Researcher: The target is a SpoVT-AbrB domain-containing protein from Betaproteobacteria.

Target sequence: MATLASLKLVAAKKPTNQPPVVQRRNKLSSKVFEQIQLAHAQSRGESYAPTKNKTVTSTGGERVVVTVPKRIKPWWFVAENGKCCIAIRYGAKVIELAKGKTAIEVANPDALIEALEAVNVAVLAGELDSQIEAVSGQLRSGFLK

Starting minibinder: DERMLQMLIRMLQILPRMRELVRENGPESRMGRRMIRMIRRMIRMINRMAHEWIQRNYGNDDQ

Backbone model:
């Protein structure tokens, strides 16, 4: 196979366009992980104050990267029965995890973290693809109401 | 990055089998409880590795 040795071998990497279903998984997984970090900080009595880089257009039209505060609202809440529940959000919509089920009930802070971690694995494994697609389609079609 | 992605894929593929084994052995059995602990550790590792991989390959985009 002398042909390979005569070629110019480089470390170039082709840009990747992920399928929309994988893009939606990655988007949700990133948000679930933020919630996991927030839950960890809460369990330790610490504040969670992340920042992010944001690309903005300057007055002259130039794209500039700045560091801004990232606002993260907890997905968990105290339900009417006094129990802690988690609503998994995709954008502004709540994912229906099973028929008629829009929340996960948890007993304590460790269970909160474990539930979020289990959700992230389910997201990455594709177990929630149809649920994510359902709310993703609703968001896009909302402009046609 | 490719090595990390391959490890993630392998771990995600193993989890359903491990969960099946817990059901077969009974979650309250000695073996079932041991398997549940192993599953919890694996889930934590998947979360950590997936976050790193997504951050490196997709970043924190605001779209």
């Amino acid at each position: 196979m002398a042909t390979l040795a005569s070629l110019k071998l480089v470390a170039a990497k082709k840009p990747t366009n992920q399928p929309p279903v994988v893009q939606r998984r990655n988007k949700l997984s990133s948000k679930v992980f933020e919630q996991i970090q927030l839950a960890h900080a809460q369990s330790r009595g610490e504040s969670y104050a992340p920042t992010k880089n944001k690309t903005v257009t300057s007055t002259g039209g130039e794209r500039v990267v700045v560091t801004v505060p990232k606002r993260i609202k907890p997905w968990w809440f105290v339900a009417e029965n006094g129990k802690c529940c988690i609503a998994i959000r995709y954008g502004a919509k709540v994912i229906e995890l099973a028929k008629g089920k829009t929340a996960i009930e948890v007993a304590n802070p460790d269970a909160l973290i474990e539930a979020l971690e289990a959700v992230n694995v389910a997201v990455l494994a594709g177990e929630l693809d149809s649920q994510i697609e359902a709310v993703s389609g609703q968001l896009r079609s909302g402009f046609l109401k | 990055d490719e090595r990390m992605l391959q490890m993630l894929i392998r771990m995600l593929q193993i989890l359903p089998r491990m969960r099946e084994l817990v059901r077969e052995n009974g979650p309250e059995s000695r073996m079932g409880r041991r398997m549940i602990r192993m599953i919890r550790r694996m889930i934590r590792m998947i979360n950590r590795m997936a976050h790193e991989w997504i951050q490196r390959n997709y970043g924190n985009d605001d779209q």

Modeller: All the structures and outcomes discussed here are a model's predictions, plausible but unverified by experiment.

Researcher: How does binding shift, if at all, with the binder mutation M7T?

Modeller: It isn't predicted to shift appreciably. Neither methionine nor threonine at this position in helix 1 keeps contact with the target, although binder Y58 stops resting against target Q18. The starting sequence remains the working design.

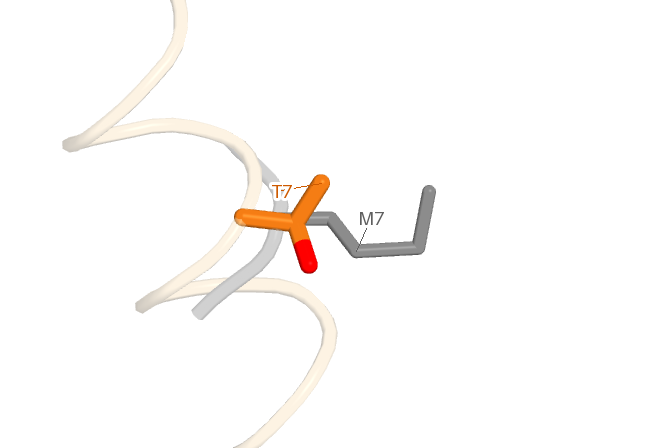
M7T, with the old side chain gray and the new one orange; target residues, blue in close-ups, are too distant to appear. These views use one predicted model apiece and draw its polar contacts as dashes; a bond that most other predictions lack is treated as absent in the text.

Researcher: Does H51I leave binding unchanged?

Modeller: No, predicted binding drops sharply. H51, in binder helix 2, lies against target F33, and the mutant has no reliable placement on the target. Branched isoleucine may be a poor substitute for a flat ring beside phenylalanine. H51 stays.

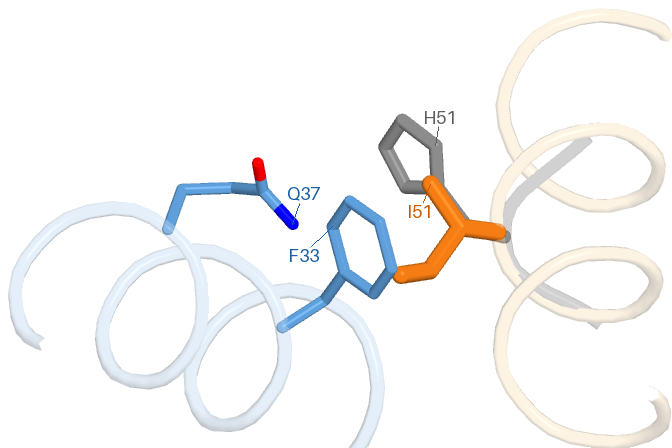
H51I overlaid on the earlier pose, with target F33 and Q37.

Researcher: Quick question: does H51R make it bind better?

Modeller: No, it is predicted to bind far worse, again without a dependable pose. Both a hydrophobic and a long, charged replacement fare badly, suggesting that histidine's compact ring suits the space beside target F33. The mutation is dropped.

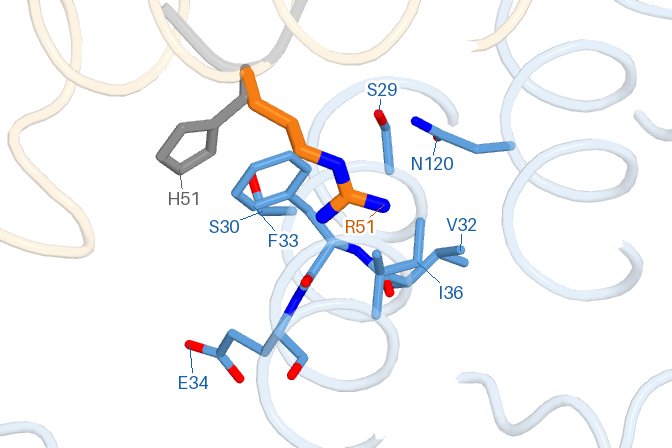
H51R overlaid on the earlier pose, with target residues including S30, F33 and N120.

Researcher: True or false: R19L would cost some binding.

Modeller: False; predicted binding is retained. Neither side chain at this helix 1 position steadily engages the target. The pose moves and binder R44 loses its salt bridge to target E117, apparently at little cost. The working design keeps R19.

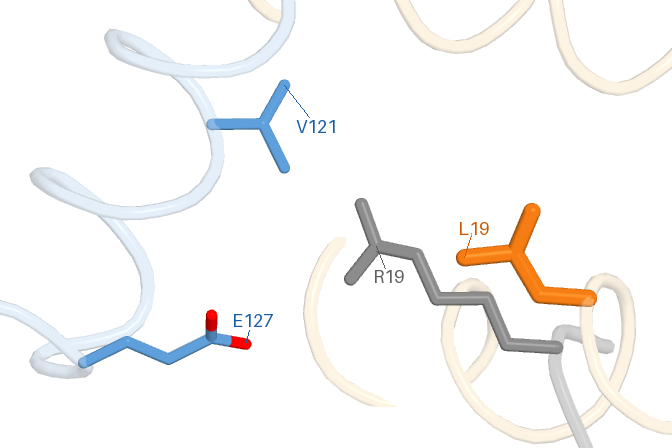
R19L, with target V121 and E127.

Researcher: Does R44H sacrifice binding strength?

Modeller: No, modelled strength is preserved. In helix 2, arginine's salt bridge to target E117 gives way to a histidine that hydrogen-bonds and nestles against the same glutamate. The charge pair therefore seems replaceable, but with no gain, binder R44 stays.

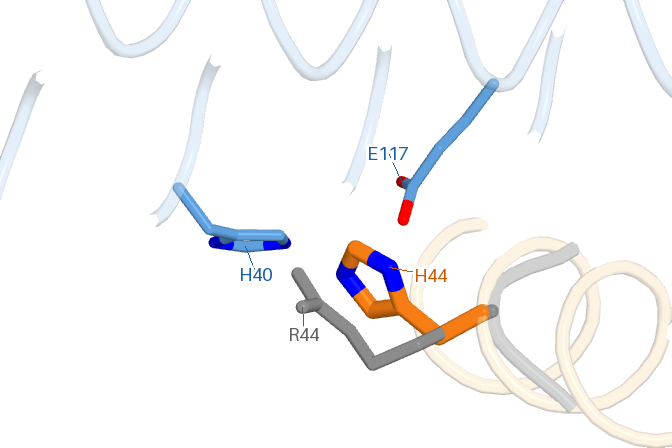
R44H, with target H40 and E117.

Researcher: How, if at all, does binding shift with N47R?

Modeller: It shifts steeply downward in the prediction. N47, in helix 2, fits against target E117 and N120, hydrogen-bonding to the E117 backbone and to N120. The mutant cannot be placed with confidence, perhaps because arginine is too long for this close polar fit. It is set aside.

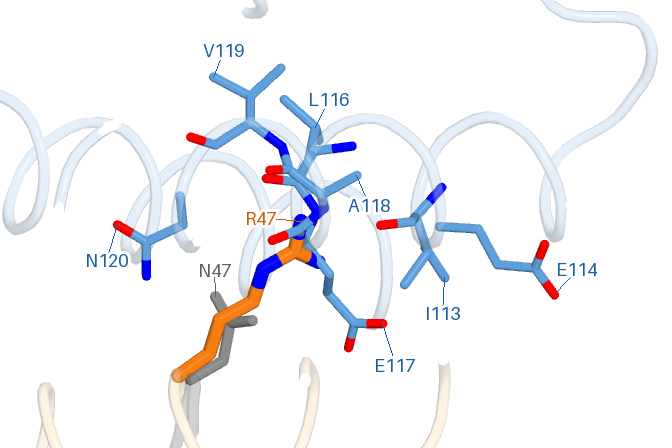
N47R overlaid on the earlier pose, with target residues including E117 and N120.

Researcher: Is binding unchanged by I54K?

Modeller: No, computed binding falls a long way. I54, further along helix 2, leans on target N26, and lysine leaves no convincing bound arrangement. A flexible, charged chain probably packs less well there, even against a polar neighbour. I54 is kept.

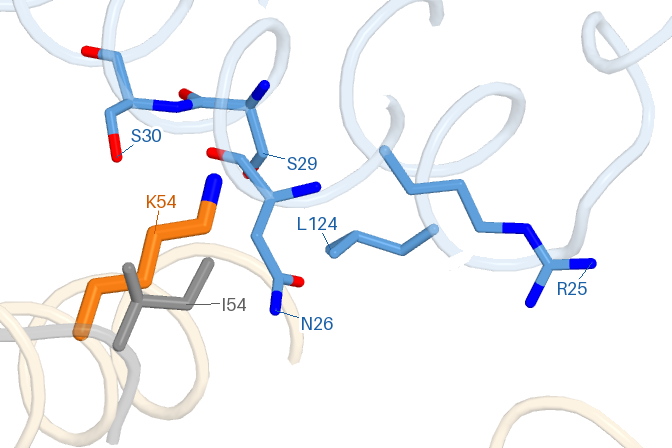
I54K overlaid on the earlier pose, with target residues including R25, N26 and L124.

Researcher: Does D62N make it bind better?

Modeller: No, expected binding stays about the same. This loop position near the binder's end has no lasting target contact with or without its negative charge. The working design is unaltered.

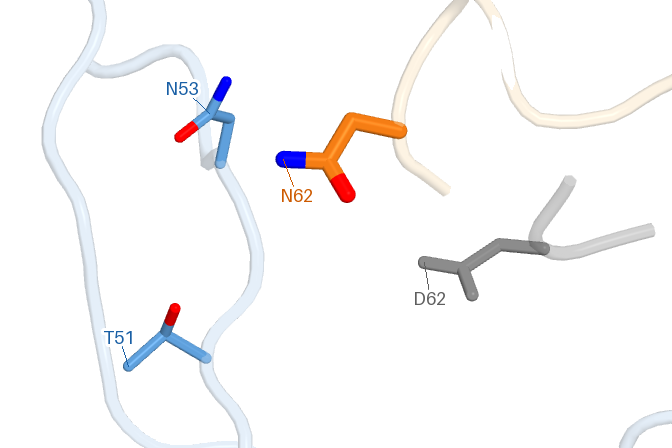
D62N, with the old binder overlaid on the new pose near target T51 and N53.

Researcher: True or false: R48Y would cost some binding.

Modeller: False; it is predicted to gain binding. Arginine at this helix 2 position has no steady partner on the target, whereas tyrosine settles against target F33. The added aromatic packing plausibly outweighs the loss of contact between binder Y58 and target N26. R48Y joins the working design.

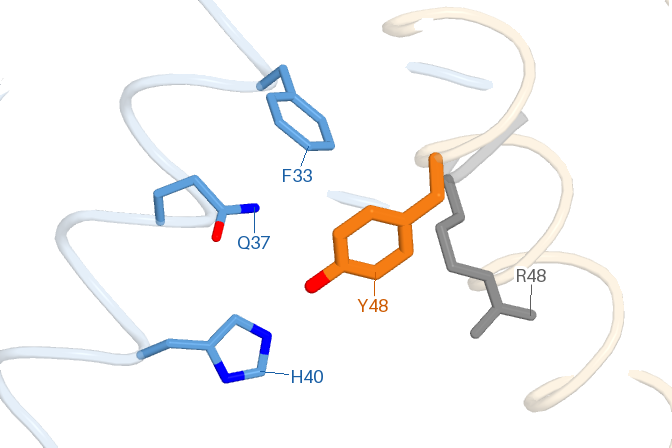
R48Y, with target F33, Q37 and H40.

Researcher: Does N47T sacrifice binding strength?

Modeller: No, predicted strength holds. Threonine gives up asparagine's contacts with target E117, but keeps a hydrogen bond to target N120 and touches target F33. Binder Y48 also gains a hydrogen bond to target Q37. Taken with N47R, this suggests a site for small polar residues. The working design retains N47.

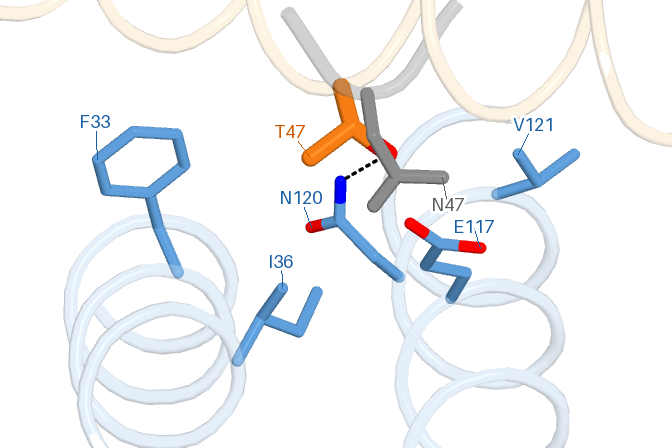
N47T, with target residues including F33, E117 and N120.

Researcher: Can you tell me whether binding shifts with R30E?

Modeller: The prediction shows no real shift. This helix 2 position holds no target contact with either charge. Binder Y58 regains its contact with target N26 without evident benefit, and the mutation is not adopted.

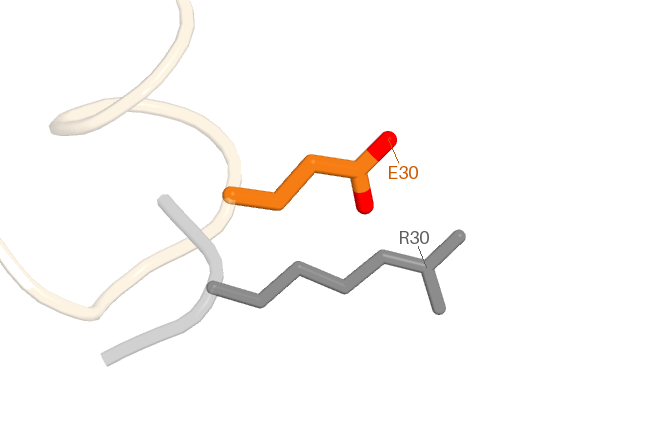
R30E, with no target residue near enough to draw.

Researcher: Does L12P leave binding unchanged?

Modeller: No, modelled binding is far weaker. L12, in helix 1, makes hydrophobic contact with target L124, and the mutant has no trustworthy pose. Proline removes the leucine side chain and tends to disrupt helices, so either effect could be responsible. L12 stays.

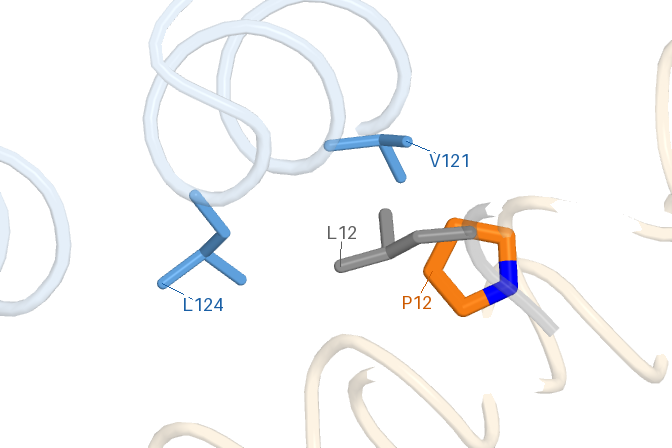
L12P, with target V121 and L124.

Researcher: Quick question: does P27G make it bind better?

Modeller: Yes, predicted binding goes up greatly. Neither residue at this loop position steadily touches the target, but the pose changes. Binder I9 now meets target L124 and A125, and binder L12 meets target V121. Binder I43 and I46 leave V121, and binder R44 loses its salt bridge to target E117.

Glycine's flexibility may let the helices settle differently, bringing helix 1 onto that hydrophobic patch, though the contacts alone don't establish the cause. P27G joins R48Y in the working design.

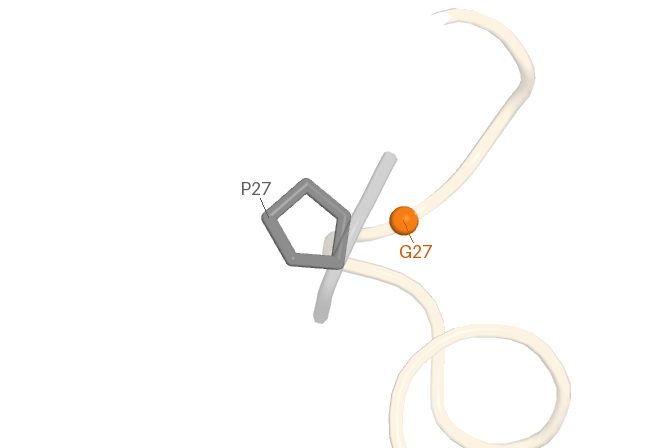
P27G, with the old binder overlaid on the new pose and no target residue near enough to draw.

Researcher: True or false: R19Y would cost some binding.

Modeller: True, the predicted loss is large. In the working design, R19 now lies against target E114 and forms a salt bridge with it, while tyrosine only grazes it. Binder R23 loses its bridge to E114 too. Binder E20 no longer sits near that like charge, and binder Q55 gains a hydrogen bond to target S30, but these don't compensate.

R19L was probably tolerated because arginine had no target partner in the earlier pose. Here its charge appears to matter, and R19 stays.

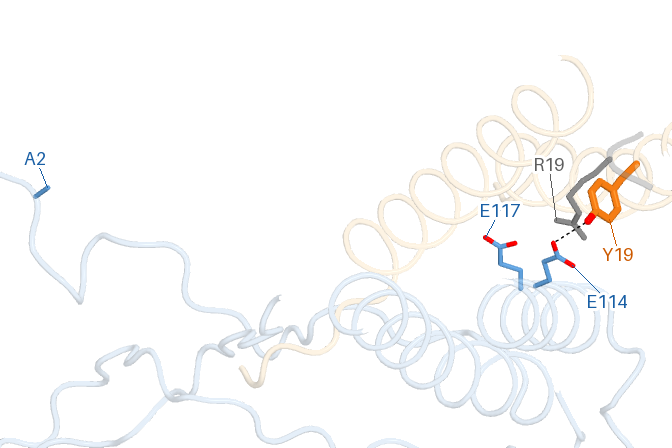
R19Y, with target A2, E114 and E117.

Researcher: Does R40K sacrifice binding strength?

Modeller: No, computed strength is preserved. R40, in helix 2, forms salt bridges with target D110 and E114. Lysine keeps only the one to D110, which binder R23 now also reaches. Positive charge seems sufficient here, but the working design keeps R40.

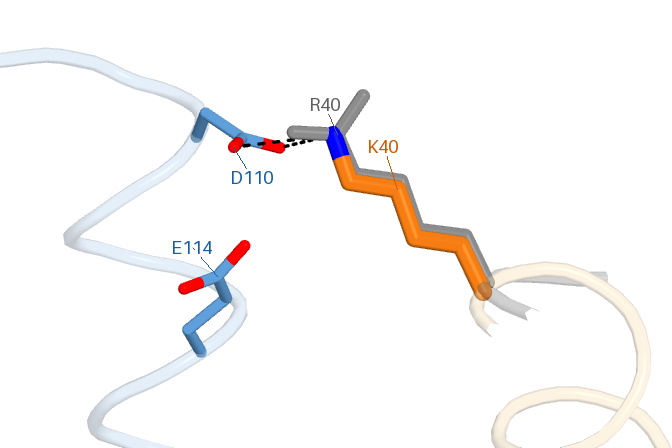
R40K, with target D110 and E114.

Researcher: How does binding shift, if at all, with L8M?

Modeller: It is expected to stay level. One hydrophobic side chain replaces another in helix 1, and neither consistently reaches the target. The mutation is not carried forward.

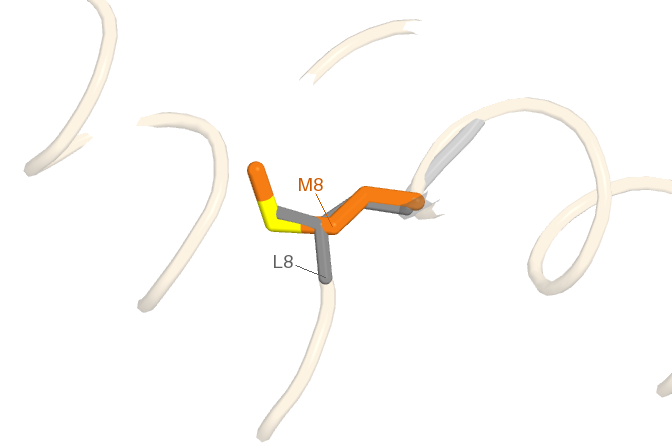
L8M, with no target residue near enough to draw.

Researcher: Does Q63W leave binding unchanged?

Modeller: Yes, essentially unchanged in the prediction. The binder's terminal Q63 makes a backbone hydrogen bond with target K70, while tryptophan finds no stable contact. That bond probably contributes little, as is common at a flexible chain end. Q63 stays.

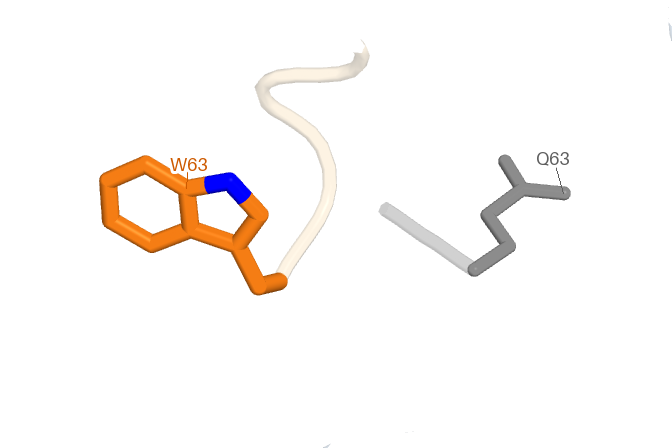
Q63W, with the old binder overlaid on the new pose and no target residue near enough to draw.

Researcher: Which design comes out best overall?

Modeller: The one carrying R48Y and P27G. It is predicted to bind far better than the start, with a confidently modelled interface.

Final sequence: DERMLQMLIRMLQILPRMRELVRENGGESRMGRRMIRMIRRMIRMINYMAHEWIQRNYGNDDQ

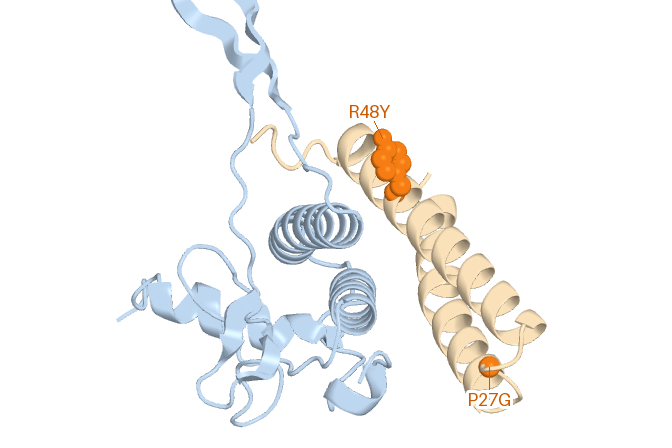
The whole final complex, with the target pale blue, the binder pale orange and the mutated positions, G27 and Y48, as orange spheres.

Researcher: What does this target want from a binder?

Modeller: The predictions favor rings against target F33, supplied by binder Y48 and H51, and a small polar residue at binder position 47 to hydrogen-bond with target N120. They favor hydrophobic side chains at binder I9 and L12, covering target V121, L124 and A125, and at binder I54, beside target N26. The target's acidic D110 and E114 suit positive charges, supplied by binder R19, R23 and R40, with lysine also serving at 40. Glycine at binder loop position 27 is favored as well, possibly for the pose it permits.

On the binder, the predictions argue against proline at 12, arginine at 47, isoleucine or arginine at 51, lysine at 54, and tyrosine at 19 once that position pairs with target E114.